# Fitting a nanobody to a Mor family protein

The surface this nanobody covered was mostly helical, with aromatic side chains set among charged ones. It belongs to a Mor transcription activator family protein from *Bilophila wadsworthia*.

Target sequence: MSTYREESLPETLQDMSDRFGKPFVRHMIERFGGITLIIPAKSRKTRLARELCAFLGQDALSDFLHTYGGTRIYIPTLRRAKIRARDMNINAERDELARKGLSERALVARLATLHGLSERQVWRILKQPRTSDNREAAS

Starting nanobody: QVQLVESGGGLVQAGGSLRLSCAASGITSSIAYMAWYRQDPGKQRALVARIHIVGDTEYDDSVKGRFTISRDNAKNTVHLQMNSLKPEDTAVYYCNAGPLRSRASYWGQGTQVTVSS

In silico complex, binder last:
């Protein structure tokens, strides 16, 4: 029985998105989705190093390997990346609806309808899992 | 010593244009991104525009179509062309840069932009 939850990106990949832009991370997901990568510390001859060089250029690759060399990064599949993006949008929409005065029950019902999800799925996505013993116990 | 120096701020009438520039010195590696933030009194700094080493750009929705960010990687310089300025663009604008060889980021001292009606 697997209890792995794949709804969040590794911190290092998020840092790369913030620093290099979403197209870079999208490229990584397309090429390496579902794989745990180890960034080479020295070698420029691996497939990963050649892909990074094509994207960054040779000089920037050296600086990249200095910063990220030896790190382990899980690269999510495209499906999981889309789920994460959806969940981020749902959280932003919840905040907007709360500002407009909707109760938590009303905003959950509305988000479920808007996104084609069950209310249970919306509760799981929203930060309110900490108000539910079930969500905190499962994490 | 890392230093970011902004220039090009000032007073301009609504509908006018300004070009901000920021030169980074003391960074010996490639720069992963350069950005402009702005800060209204009493608020946190907010991203206006960012440009990454590969040329990808991000803009706040309120400035899309009016502002253009560009960078000169050889000179470690970023520019913000601000057209069709509105009074609500009045703020202190800060240059921000993150080098590739560290996860640190650096900030300029800020330059005032004031748009009068």
């Amino acid at each position: 029985m697997s209890t792995y939850r794949e709804e969040s990106l590794p911190e290092t990949l998020q840092d790369m998105s913030d620093r290099f832009g979403k197209p870079f991370v999208r490229h990584m997901i397309e090429r390496f989705g579902g794989i745990t990568l180890i960034i080479p510390a020295k070698s420029r001859k691996t497939r990963l190093a050649r892909e990074l060089c094509a994207f960054l250029g040779q000089d920037a690759l050296s600086d990249f390997l200095h910063t990220y060399g030896g790190t382990r990064i899980y690269i999510p599949t495209l499906r999981r990346a889309k789920i994460r993006a959806r969940d981020m949008n749902i959280n932003a929409e919840r905040d907007e609806l709360a500002r407009k005065g909707l109760s938590e029950r009303a905003l959950v019902a509305r988000l479920a309808t808007l996104h084609g999800l069950s209310e249970r799925q919306v509760w799981r996505i929203l930060k309110q899992p900490r108000t539910s013993d079930n969500r905190e116990a499962a994490s | 010593q890392v230093q970011l120096v902004e220039s090009g701020g000032g007073l301009v009438q609504a509908g006018g244009s300004l070009r901000l520039s920021c030169a980074a010195s003391g960074i010996t590696s490639s720069i992963a991104y350069m950005a402009w933030y702005r800060q209204d009194p009493g608020k946190q700094r907010a991203l206006v525009a960012r440009i990454h080493i590969v040329g990808d750009t991000e803009y706040d929705d309120s400035v899309k179509g009016r502002f253009t960010i560009s960078r000169d990687n050889a000179k470690n310089t970023v520019h913000l062309q601000m057209n069709s300025l509105k009074p609500e663009d009045t703020a202190v604008y800060y240059c921000n840069a993150g080098p590739l060889r560290s996860r640190a980021s650096y900030w300029g001292q800020g330059t005032q932009v004031t748009v009068s009606s």

Numbering is sequential along each chain, not by an antibody scheme. The structures and every shift in binding described here were computed, and none was checked by experiment.

One stretch of the target offered Asp18, Arg19, Phe20 and Pro23, and another ran from Phe55 to Tyr68. The nanobody's CDR1 and CDR2 loops lay mainly against the first, while CDR3 reached both. Each candidate carried two nanobody mutations and was compared with its parent, the best design up to then.

## Candidate 1

In CDR3, Pro99 went to Tyr and Ser102 to Leu. Both old residues hydrogen-bonded through the backbone to the target's Arg19. The candidate was predicted to bind far worse, and it could not be placed reliably on the target. Backbone bonds depend on loop shape, which losing a rigid proline or enlarging a serine may have disturbed.

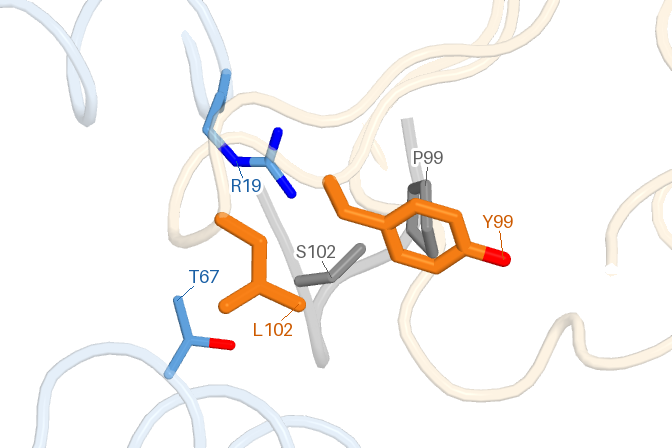
Pro99 to Tyr and Ser102 to Leu, overlaid on the parent's pose near Arg19 and Thr67, with old side chains gray, new ones orange and target residues blue. These views use one predicted model apiece and draw its polar contacts as dashes; only those that persist from model to model count as bonds in the text.

## Candidate 2

Val54 to Ile lengthened a CDR2 side chain resting against the target's Phe55, while Ser102 to Tyr changed an Arg19 partner. Predicted binding fell steeply, leaving no trustworthy model of the complex. Bulk at 102 was a suspect again, though even isoleucine's extra carbon could have crowded Phe55.

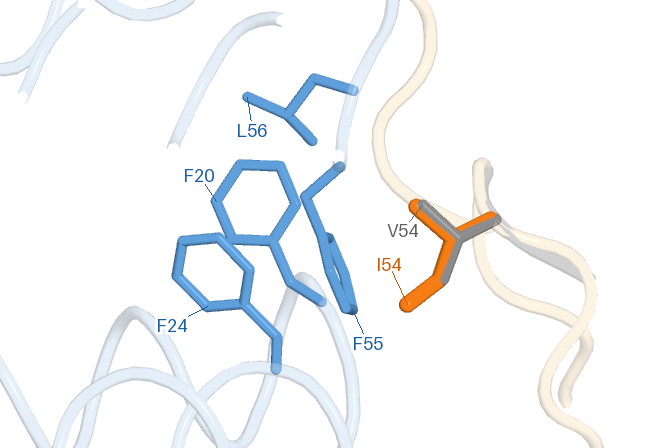
Val54 to Ile, overlaid on the parent's pose beside the target's Phe20, Phe55 and Leu56.

## Candidate 3

Asp56, which touched the target's Pro23, became Tyr, and Arg103, which lay against its Tyr68, became Leu. This pair was predicted to bind far worse than the parent, and its position on the target was uncertain. Arginine can lay its flat, charged tip against an aromatic ring, an interaction leucine may have been unable to replace.

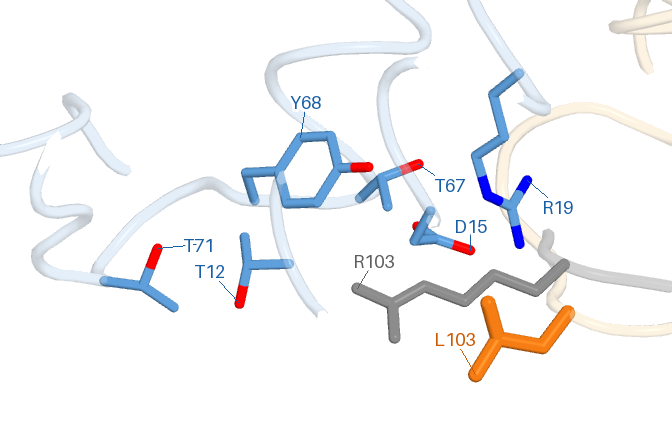
Arg103 to Leu, with the target's Asp15, Arg19, Thr67 and Tyr68.

## Candidate 4

Ser30 to Ala altered a CDR1 residue that hydrogen-bonded to the target's Asp63, and Ile53 to Thr altered a CDR2 contact with its Phe20. A large loss of binding was predicted, and no convincing arrangement emerged. Removing a hydroxyl beside a carboxylate could have been costly, as could adding one beside a hydrophobic ring.

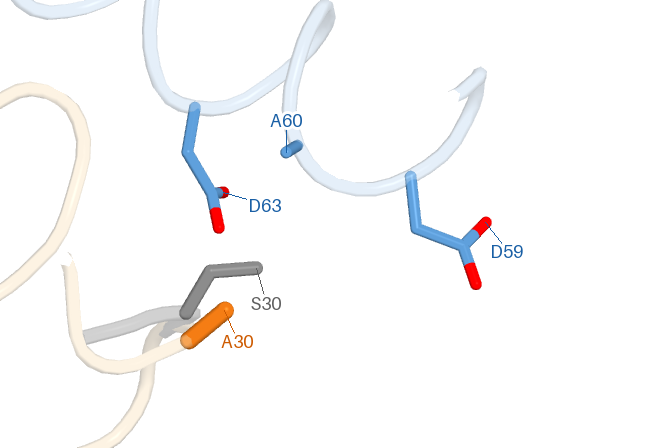
Ser30 to Ala, overlaid on the parent's pose near the target's Asp59, Ala60 and Asp63.

## Candidate 5

Here Ala32 to Trp accompanied Arg103 to Leu. The alanine nestled against the target's Arg19 and Phe20, and the arginine against Tyr68. The combination was predicted to bind much worse, with no dependable fit. A site that suited a methyl group probably lacked room for tryptophan, but Leu103 had already appeared in one poor candidate.

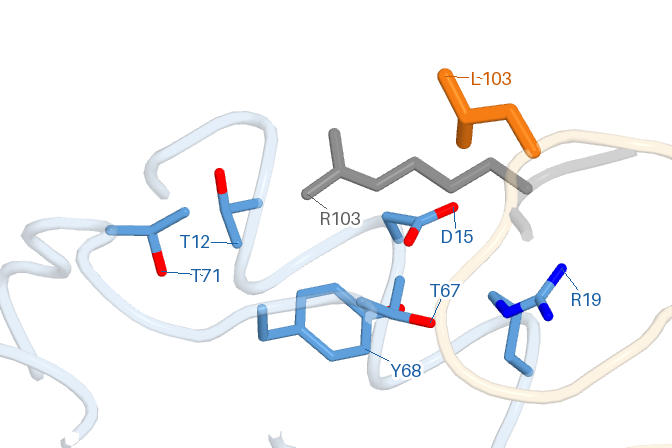
Arg103 to Leu, overlaid on the parent's pose among the target's Asp15, Arg19 and Tyr68.

## Candidate 6

Tyr33 to Leu replaced a ring lying against the target's Arg19. Arg101 to Lys replaced a residue that formed a salt bridge with Asp63 and a hydrogen bond with His66. Binding was predicted to be far worse, and the docking was unresolved. Lysine kept the charge but not arginine's branched hydrogen-bonding tip, while leucine gave up the flat aromatic face. Either might have mattered.

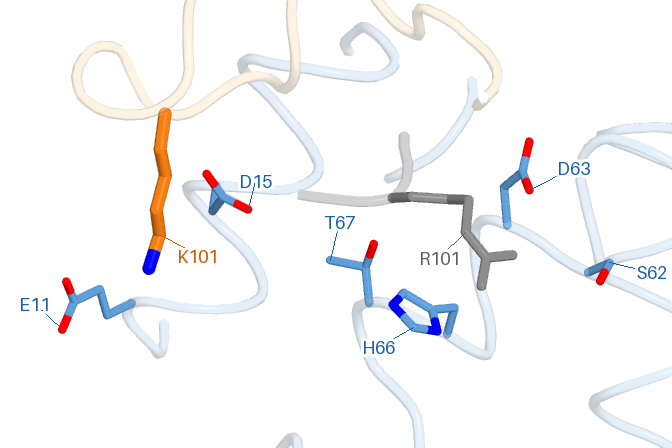
Arg101 to Lys, overlaid on the parent's pose near the target's Asp63, His66 and Thr67.

## Candidate 7

Ser29, which only grazed the target's Asp63, became Ala, and Ser102, beside Arg19, became Leu. The prediction was for much worse binding, without a credible placement. Because Ser29 made so little contact, suspicion fell mainly on the larger side chain at 102, although that mutation was not tested alone.

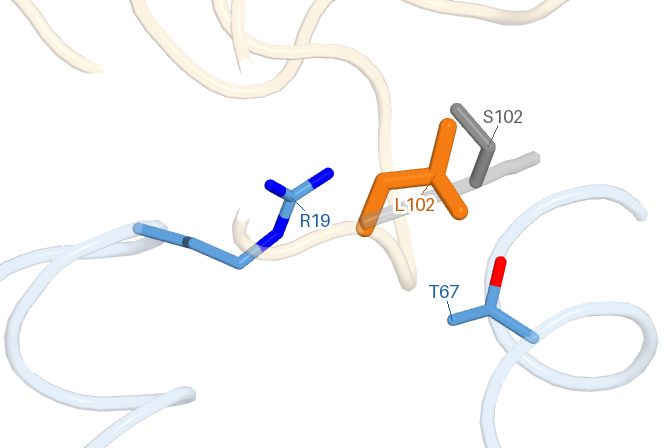
Ser102 to Leu, overlaid on the parent's pose by the target's Arg19 and Thr67.

## Candidate 8

His52 and Arg103 both went to Trp. The histidine hydrogen-bonded to the backbone of the target's Asp18 and touched Arg19, Phe20 and Gly21, while the arginine met Tyr68. This version was predicted to bind far worse, and its orientation remained unclear. His52 was closely surrounded, so a larger ring plausibly spoiled both its fit and its hydrogen bond.

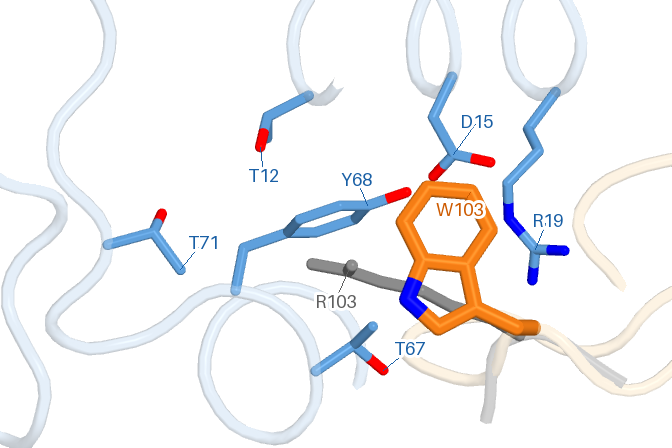
Arg103 to Trp, overlaid on the parent's pose near the target's Arg19, Tyr68 and Thr71.

## Candidate 9

Arg50 to Lys changed a CDR2 residue that scarcely reached the target's Asp18. Leu100 to Ile reshaped a CDR3 residue seated against Phe20, Ala60, Asp63 and Phe64, with a backbone hydrogen bond to Thr67. The candidate was predicted to bind better and became the parent.

Lys50 now hydrogen-bonded to the backbone of Asp18, and Ile100 kept all of leucine's partners. The nanobody's Ile53 lost its contact with Phe20. The gain may have come from the new bond or from isoleucine fitting the hydrophobic patch more neatly.

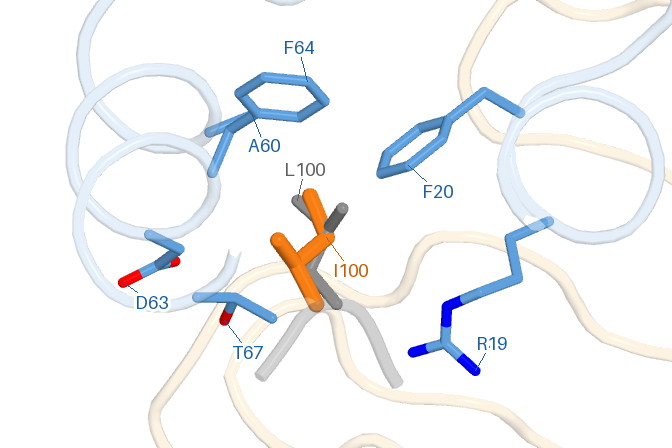
Leu100 to Ile among the target's Phe20, Ala60, Asp63, Phe64 and Thr67.

## Candidate 10

On the new parent, Asp56 to Leu changed the contact with the target's Pro23, and Ser102 to Leu revisited the backbone partner of Arg19. Predicted binding dropped sharply, and the complex could not be modelled with confidence. Leucine seemed a reasonable neighbour for proline, so the recurring enlargement at 102 was the likelier cause, though losing Asp56 could also have hurt.

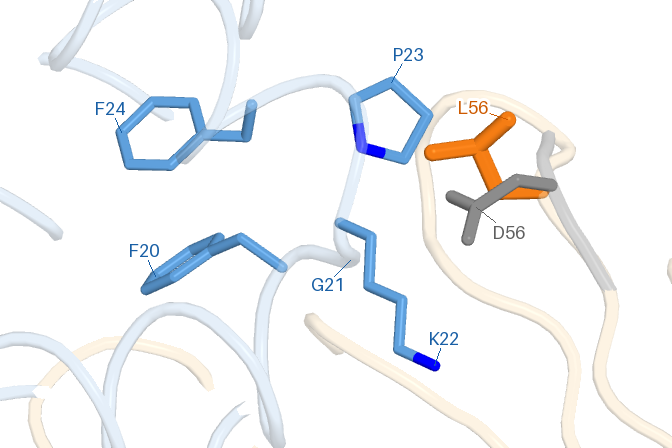
Asp56 to Leu, overlaid on the parent's pose beside the target's Gly21, Lys22 and Pro23.

## Candidate 11

Tyr33 to Phe removed the hydroxyl from the ring against the target's Arg19, and Lys50 to Leu replaced the residue bonded to Asp18's backbone. Together they were predicted to bind far worse, yielding no reliable complex. Leucine offered neither a side-chain hydrogen bond nor the positive charge shared by lysine and arginine, which may matter near an aspartate.

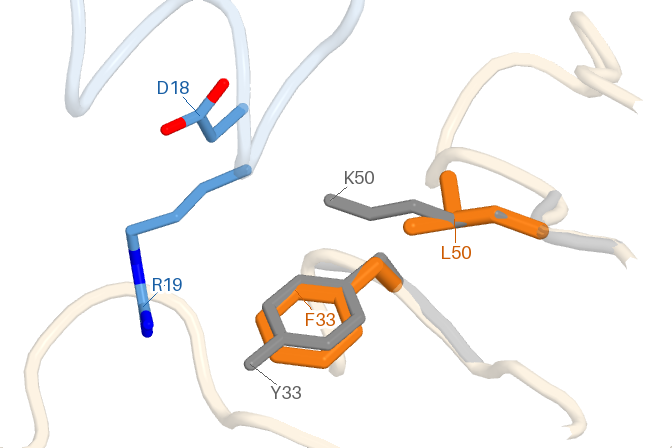
Tyr33 to Phe and Lys50 to Leu, overlaid on the parent's pose at the target's Asp18 and Arg19.

## Candidate 12

Tyr33 to Phe, at the target's Arg19, was next paired with Ile100 to Val, at the patch around Phe20, Ala60 and Phe64. Better binding was predicted, and both mutations passed into the next parent.

Phe33 still lay against Arg19. Val100 no longer reached Ala60 but kept Phe20, Asp63, Phe64 and the bond to Thr67. New backbone hydrogen bonds linked the nanobody's Arg101 and Ser102 to Thr67, and its Arg103 to Arg19. The smaller valine may have let CDR3 settle closer, though the two mutations could not be credited separately. Since Phe33 was tolerated here, Leu50 looked like the main problem in candidate 11.

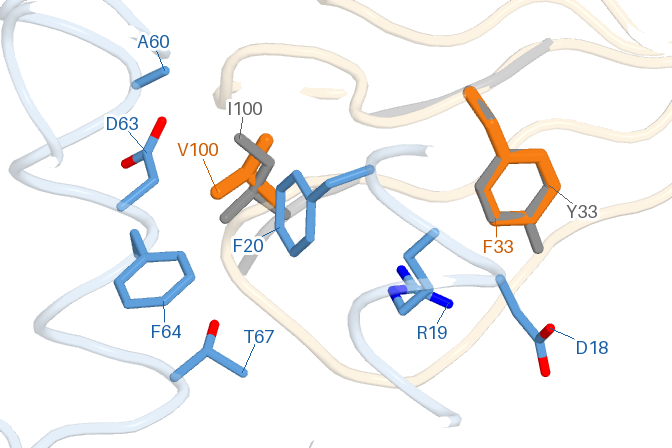
Ile100 to Val and Tyr33 to Phe, with the target's Arg19, Phe20, Phe64 and Thr67.

## Candidate 13

Phe33 to Leu changed the ring against the target's Arg19. Arg103 to Pro changed a residue that now touched Thr67 and Tyr68 and bonded through the backbone to Arg19. The result was predicted to bind much worse, with no well-supported position. Proline restricts the backbone and lacks an amide hydrogen, so it may have distorted CDR3, and position 33 had again lost its ring.

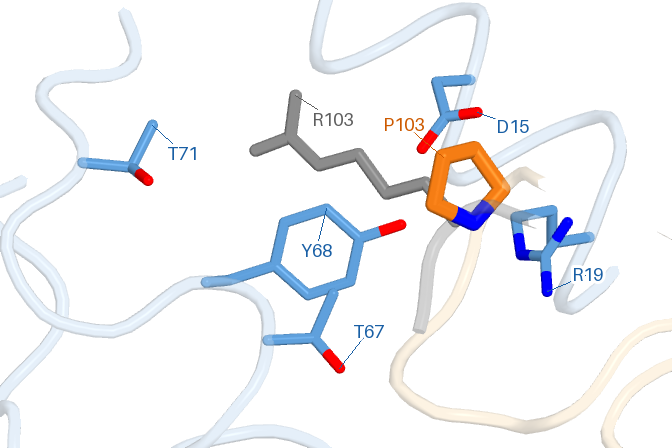
Arg103 to Pro, overlaid on the parent's pose near the target's Arg19, Thr67 and Tyr68.

## Candidate 14

In CDR1, Ser29 went to Leu and Phe33 to Met. They had rested against the target's Asp63 and Arg19, respectively. Far worse binding was again predicted, and the binding mode was left in doubt. Methionine may have been a poor substitute for a ring beside arginine, and leucine an awkward neighbour for a carboxylate.

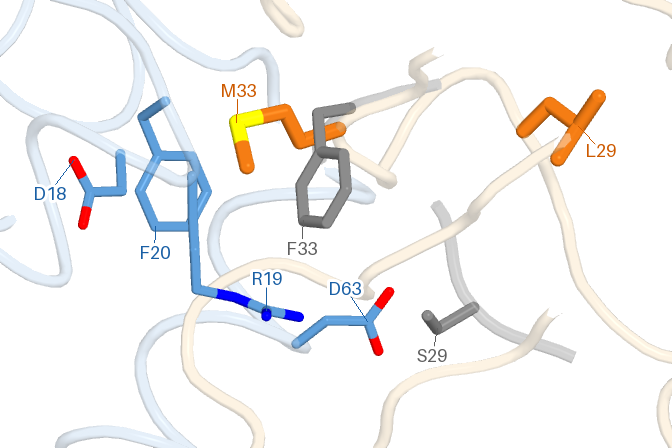
Phe33 to Met and Ser29 to Leu, overlaid on the parent's pose by the target's Arg19, Phe20 and Asp63.

## Candidate 15

Asp56 to Glu extended the side chain touching the target's Pro23. Arg101 to Tyr replaced the residue that paired with Asp63, touched His66 and bonded through the backbone to Thr67. The candidate was predicted to bind far worse and could not be located convincingly on the target. Tyrosine cannot form a salt bridge, a plausible cause, although Glu56 was not cleared.

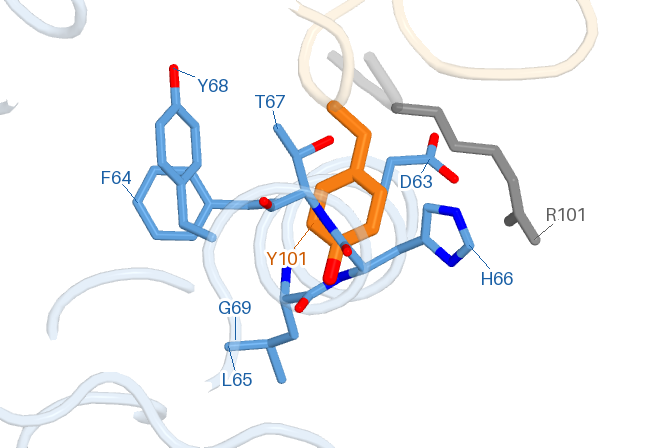
Arg101 to Tyr, overlaid on the parent's pose near the target's Asp63, His66 and Thr67.

## The resulting design

Candidate 12 was the best overall, carrying Tyr33 to Phe, Arg50 to Lys and Leu100 to Val relative to the start. It was predicted to bind far better than the starting nanobody, with moderate confidence in the modelled interface.

Final sequence: QVQLVESGGGLVQAGGSLRLSCAASGITSSIAFMAWYRQDPGKQRALVAKIHIVGDTEYDDSVKGRFTISRDNAKNTVHLQMNSLKPEDTAVYYCNAGPVRSRASYWGQGTQVTVSS

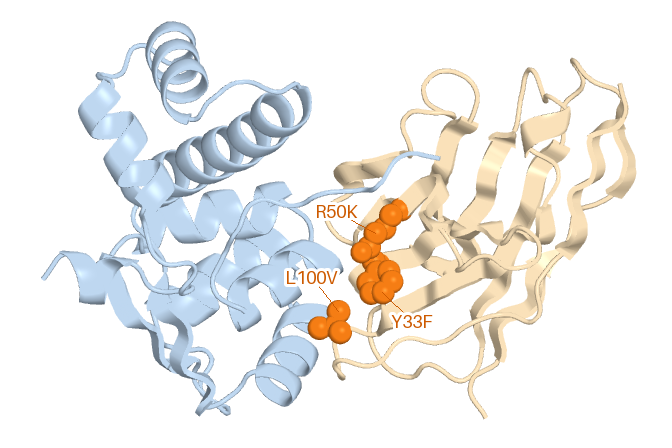
The final complex, with the target pale blue, the nanobody pale orange and the side chains that differ from the start as orange spheres.

## What this target wants

The predictions favored a compact, branched hydrophobic residue at nanobody position 100, against the target's Phe20 and Phe64, with the surrounding CDR3 backbone bonded to Arg19 and Thr67. They also favored an aromatic ring at 33 against Arg19, and lysine at 50 reaching the backbone of Asp18.

The best models retained Arg101 for the salt bridge to Asp63, Arg103 against Tyr68, His52 along the Asp18 to Gly21 stretch, and small residues at 30, 32 and 102. They also kept Pro99, Val54 against Phe55 and Asp56 against Pro23.

The predictions argued against adding bulk at 32, 52 or 102, removing the ring at 33, making 50 hydrophobic, or replacing either CDR3 arginine. Because mutations always came in pairs, these are inferences about individual positions. Overall, the modelled gains came from small adjustments that preserved each side chain's character.